User: The binder covers a surface made mostly of strands on a DUF3006 domain-containing protein from Oceanobacillus iheyensis.

The target sequence is MKGIIDRFEKDFAVILVEEQQKEYVLQKSNLPTGCTINSVVQIDERNGQLHVTLDYQQKKQLQDKATALRKALLNKKNPSKLKRKK

The starting design, a 66-residue minibinder, is SNPFAVIKIKFIIKKLQQGKPFKKTKKHLVKILDENGTEFAKLAEKADTAEELIAVAEQAKEFFAQ

What does that surface offer?

Expert: It mixes nonpolar target residues, such as I4, L16 and V40, with polar and charged ones, including D6, R7, E18, Q21, E23 and N38. The binder lays its first helix across them, and its second reaches D6 and R7. All structures and binding effects here are computed, so however believable, they remain unmeasured. Each design is compared with the baseline, the best one so far.

User: The binder's F4, in the first helix, rests against the target's I4, N38 and V40. What does F4->Q do?

Expert: The swap is predicted to be damaging. Glutamine reaches the same residues, but its polar amide probably suits the two nonpolar side chains less well.

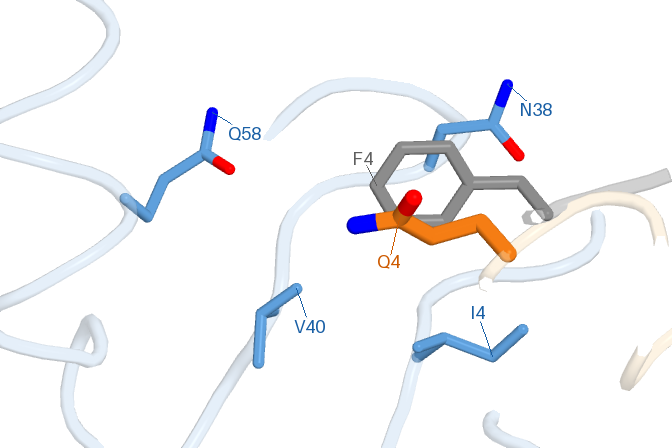
F4->Q near target I4, N38 and V40, with the old side chain gray, the new one orange and target residues blue. Dashes in these pictures mark polar contacts in a single prediction; only those that persist from model to model count as bonds in the text.

User: Along that helix, K15 forms a salt bridge with target E23 but sits near the positive target R7. What about K15->V?

Expert: It is predicted to be tolerated, with little change, and the baseline stays. Valine makes no lasting target contact, so losing an attraction and a repulsion together may roughly cancel out.

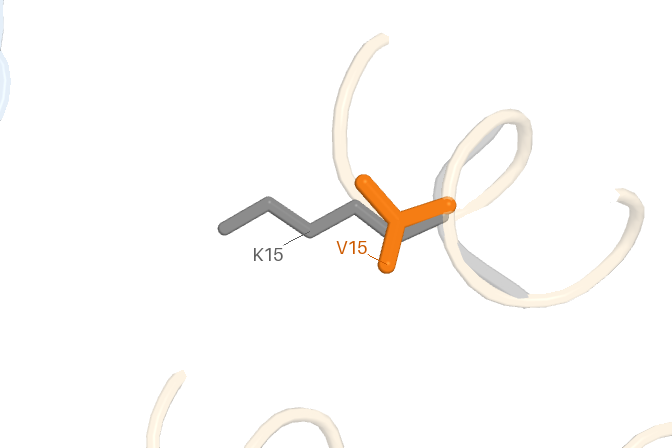
K15->V, with no target residue near enough to draw.

User: The binder's K8 lies against target I4, D6 and L16, with a salt bridge to D6 and a hydrogen bond to N38. How does K8->Q fare?

Expert: Predicted affinity falls. The binder shifts, and glutamine keeps only a hydrogen bond to D6. Lysine's charge and reach both seem useful here.

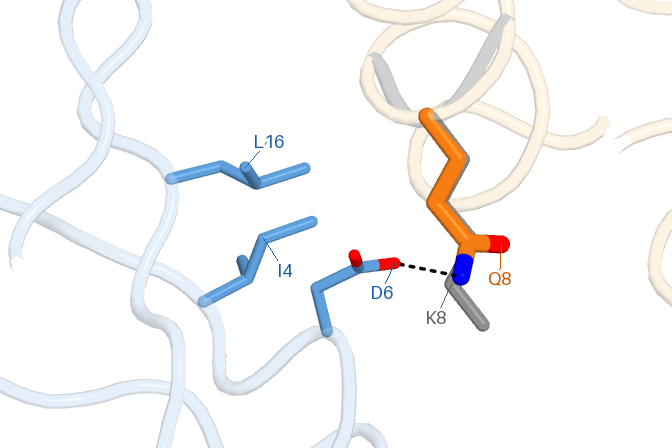
K8->Q beside target I4, D6 and L16.

User: Suppose that same lysine changes by K8->Y, along with S1->Q at the binder's tip, which has no stable target contact.

Expert: The pair is predicted to be severely damaging, and no reliable bound arrangement emerges. Losing the salt bridge to target D6 is a likely cause, though the swaps are not separated.

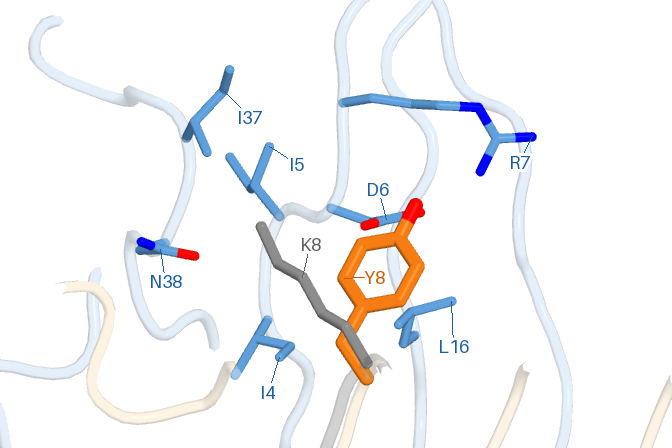
K8->Y overlaid on the baseline pose, near target D6, L16 and N38.

User: Back at the binder's K15, between target R7 and E23, what comes of K15->W?

Expert: Predicted affinity rises, and this design becomes the baseline. Tryptophan lies against target L16 and E23 and hydrogen-bonds to E23. Like valine it removes the charge near R7, but it also adds contact, which may explain the gain. Elsewhere, binder K20 and K24 form salt bridges with target E23 and E9 respectively, although K24 also nears R7.

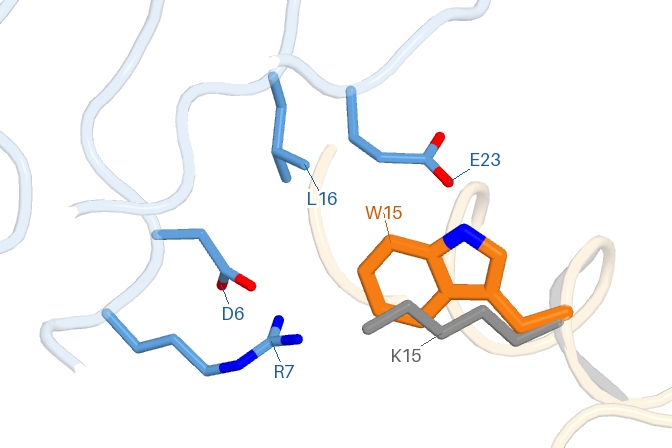
K15->W among target D6, R7, L16 and E23.

User: The binder's F11, in the first helix, nestles among target L16, V17, E18, Q21 and K22. What if F11->W comes with Q66->M, at the free tail?

Expert: Predicted affinity falls sharply. Tryptophan keeps those neighbors and adds target E23, M66 stays clear, and binder K10 loses its salt bridge with target E18. The larger ring may fit awkwardly, but its effect is not isolated.

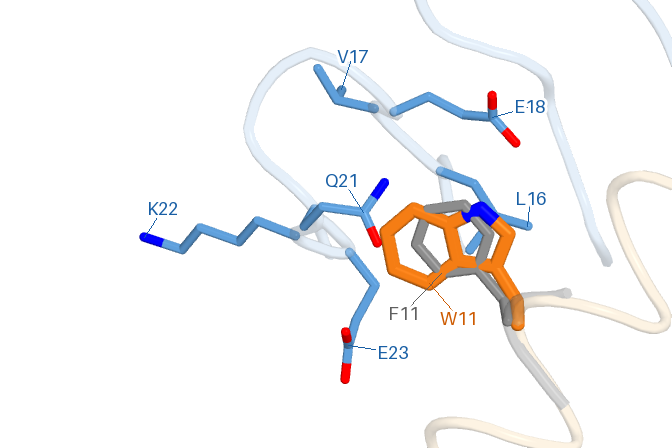
F11->W surrounded by target L16, V17, E18, Q21, K22 and E23.

User: In the second helix, H28 touches target D6 and R7 and hydrogen-bonds to D6. How about H28->R together with F11->Y?

Expert: This design is predicted to be highly damaging, leaving the binder's placement uncertain. An added hydroxyl could crowd the site around position 11, or arginine could repel target R7.

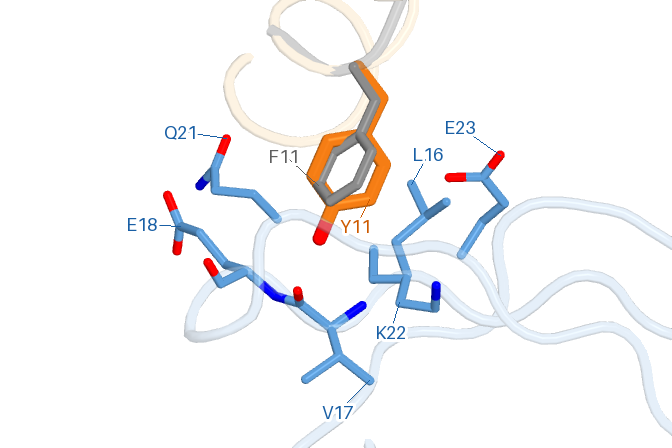
F11->Y overlaid on the baseline pose, near target L16, E18 and Q21.

User: And H28->R alone, at that contact with target D6 and R7?

Expert: Predicted affinity falls, though less steeply, suggesting that F11->Y adds harm in the pair. Arginine makes a salt bridge and a backbone hydrogen bond with D6, but brings positive charge beside R7. Binder K14 gains contact with target Q21, while W15 loses its hydrogen bond to target E23 and K24 leaves target E9 and R7. The repulsion and lost bonds may outweigh the gains.

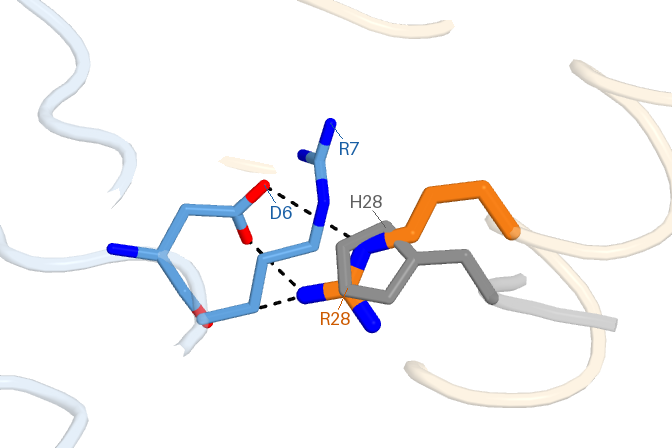
H28->R next to target D6 and R7.

User: The binder's K14, in the first helix, hydrogen-bonds to the backbone of target Q21, while F63, in the fourth, has no regular target contact. What do K14->M and F63->Y do?

Expert: Together they are predicted to be advantageous, and both enter the baseline. Methionine settles against Q21, and Y63 stays off the target. Nonpolar contact along the glutamine may help, but neither swap can be credited alone.

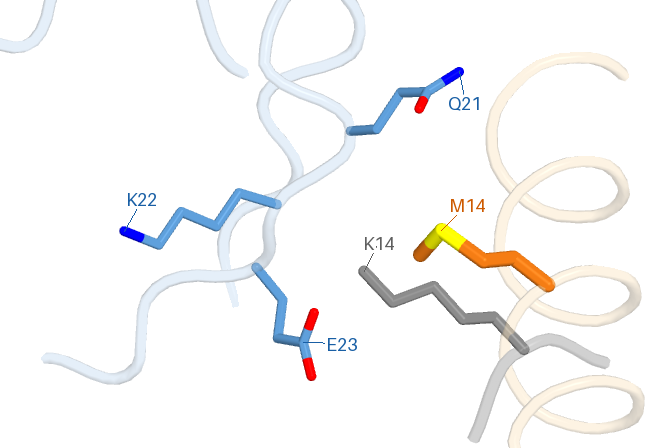
K14->M near target Q21, K22 and E23.

User: A65, also in the binder's fourth helix, sits away from the interface. What about A65->Y?

Expert: The swap is predicted to be damaging. Tyrosine makes no persistent target contact either, so the contacts do not explain this.

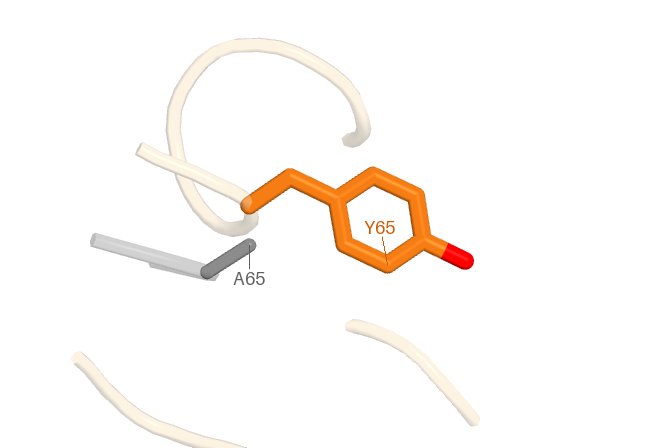
A65->Y, with no target residue within drawing range.

User: Take F11->A, in the site lined by target L16 and its neighbors, with Q66->L, where the binder's tail just grazes target R70.

Expert: There is a large fall in predicted affinity, with no dependable pose. Alanine presumably leaves the ring's space empty, though the tail swap could contribute.

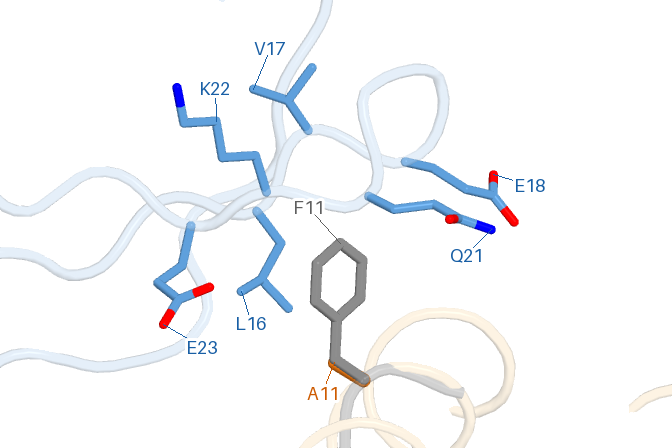
F11->A overlaid on the baseline pose, near target L16, V17 and E18.

User: In the current baseline, binder F4 touches target I4, N38, V40, L62 and Q63. How does F4->I turn out?

Expert: It is predicted to be advantageous and is carried into the baseline. The binder shifts, isoleucine touches only target I4 and N38, and binder K20 loses its salt bridge with target E23. Lost contacts do not explain a gain, but a compact nonpolar side chain may let the helix seat better.

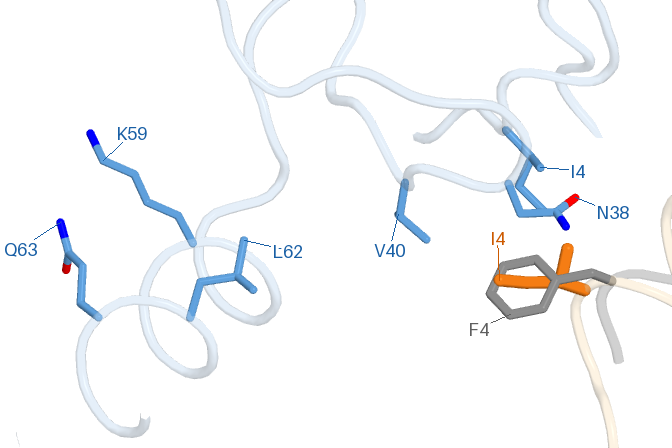
F4->I with target I4, N38, V40, L62 and Q63.

User: Binder K8 now holds target D6 by both side chain and backbone, and hydrogen-bonds to target N38. What follows from K8->P?

Expert: Predicted affinity falls steeply, and no convincing complex forms in the model. Proline cannot make those bonds and probably distorts the helix too.

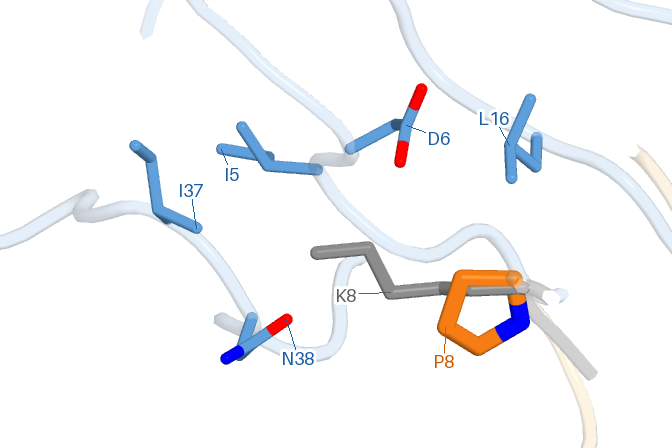
K8->P overlaid on the baseline pose, near target D6, L16 and N38.

User: What about F11->M by itself, replacing the ring among target L16, V17, E18, Q21 and K22?

Expert: That is predicted to be very damaging, with no well-defined pose. Methionine is nonpolar as well, so the site appears to need phenylalanine's flat, rigid shape.

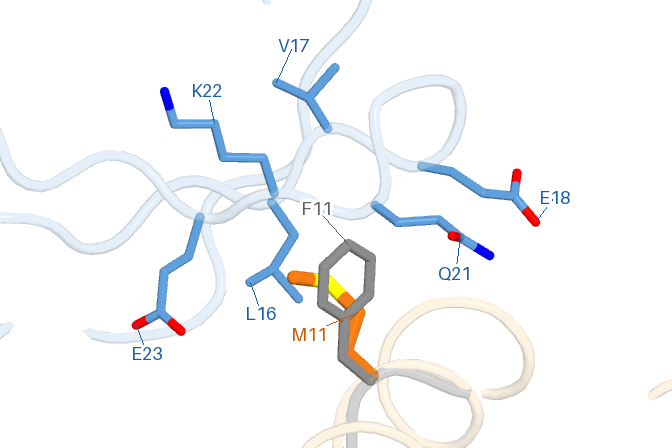
F11->M overlaid on the baseline pose, near target L16, Q21 and K22.

User: The binder's I4 leans on the target's I4 and N38. Does I4->V matter?

Expert: Predicted affinity holds about level, and the baseline keeps isoleucine. Valine touches the same residues, suggesting that either compact, branched side chain will serve.

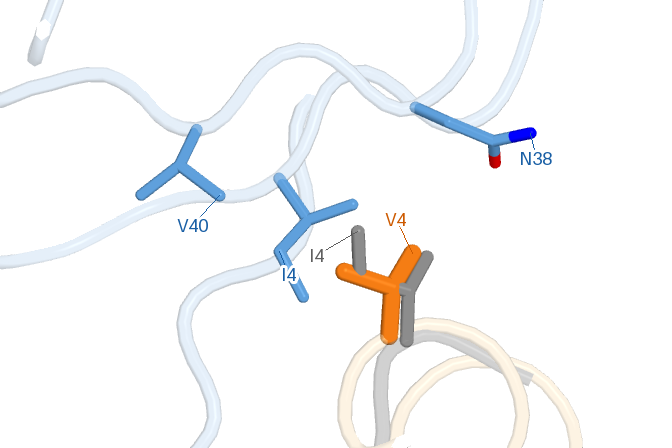
Binder I4->V beside target I4, N38 and V40.

User: What happens with H28->F, where the histidine hydrogen-bonds to target D6 and touches R7?

Expert: Predicted affinity falls. Phenylalanine retains only the contact with R7. Considering arginine too, this spot seems to prefer a hydrogen-bonding group without a fixed positive charge.

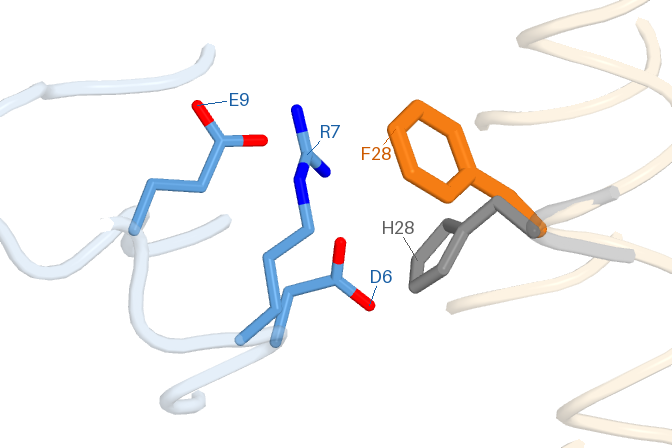
H28->F near target D6, R7 and E9.

User: Consider binder I4->Y, against target I4 and N38, combined with F11->E, between target L16 and E18.

Expert: The combination is predicted to be strongly damaging, and the binder finds no clear position. Glutamate near E18 may be repelled, and tyrosine may be too bulky, but their shares are unknown.

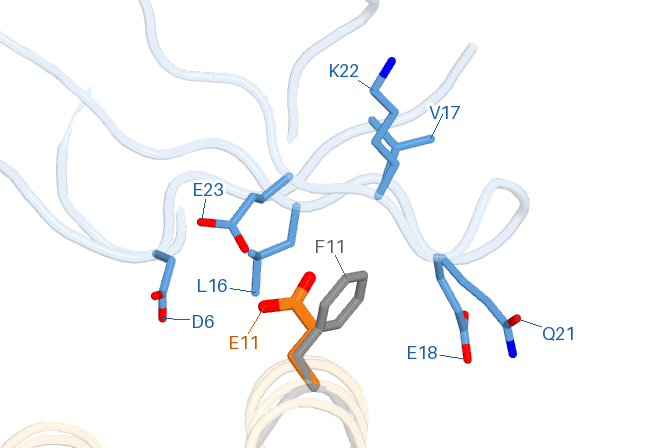
F11->E overlaid on the baseline pose, near target L16, E18 and E23.

User: In the first helix, K10 forms a salt bridge with target E18, which F11 also touches. How do K10->H and F11->L fare together?

Expert: Predicted affinity falls a long way, with no trustworthy pose. Histidine probably gives up the salt bridge, and leucine lacks the flat ring. Either or both could be responsible.

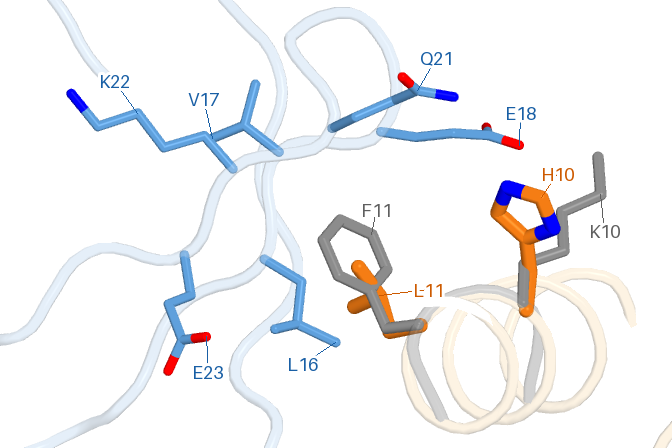
K10->H and F11->L overlaid on the baseline pose, near target L16, E18 and Q21.

User: And binder I4->K, at its contact with target I4 and N38?

Expert: The swap is predicted to be severely damaging. Lysine keeps both contacts and even hydrogen-bonds to the backbone of N38. As with glutamine, a polar group probably sits poorly on this largely nonpolar patch.

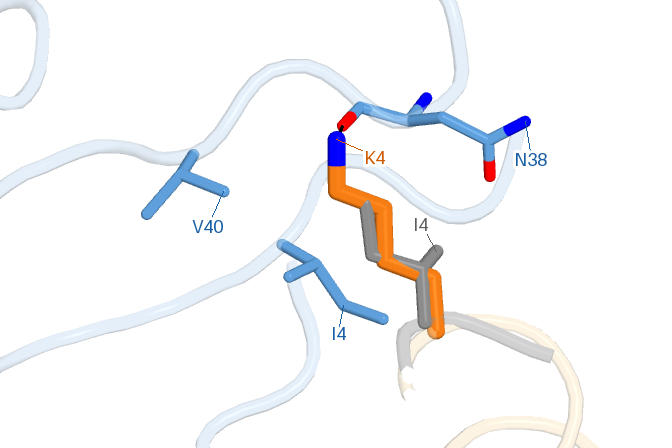
Binder I4->K near target I4, N38 and V40.

User: Which design is best overall?

Expert: The one carrying F4->I, K14->M, K15->W and F63->Y. Its predicted affinity is far above that of the start, and its interface is modelled with confidence.

Its sequence is SNPIAVIKIKFIIMWLQQGKPFKKTKKHLVKILDENGTEFAKLAEKADTAEELIAVAEQAKEYFAQ

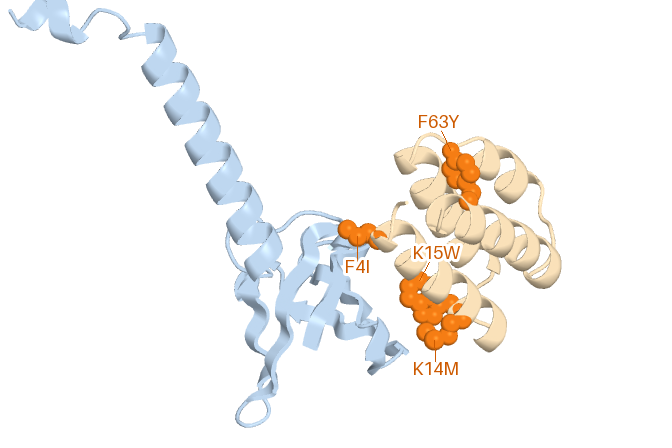
The whole final complex, with the target pale blue, the binder pale orange and side chains that differ from the start as orange spheres.

User: So what does this target want from a binder?

Expert: The predictions favor a helix with phenylalanine at position 11, amid target L16, V17, E18, Q21 and K22, and lysine at 8, bonding to target D6 and N38. Every design replacing either fares worse, though at 11 only methionine is tried alone. They also favor isoleucine or valine at 4, tryptophan at 15 against target L16 and E23, and histidine at 28, on the second helix, by target D6 and R7.

Binder I7 rests on target I4 and E18, K10 pairs with E18, and M14 meets target Q21, but their separate worth is untested. The predictions argue against polar or charged side chains at 4, proline at 8, and arginine or phenylalanine at 28. On this surface, an extra hydrogen bond or salt bridge does not appear to make up for a side chain that suits its neighbors poorly.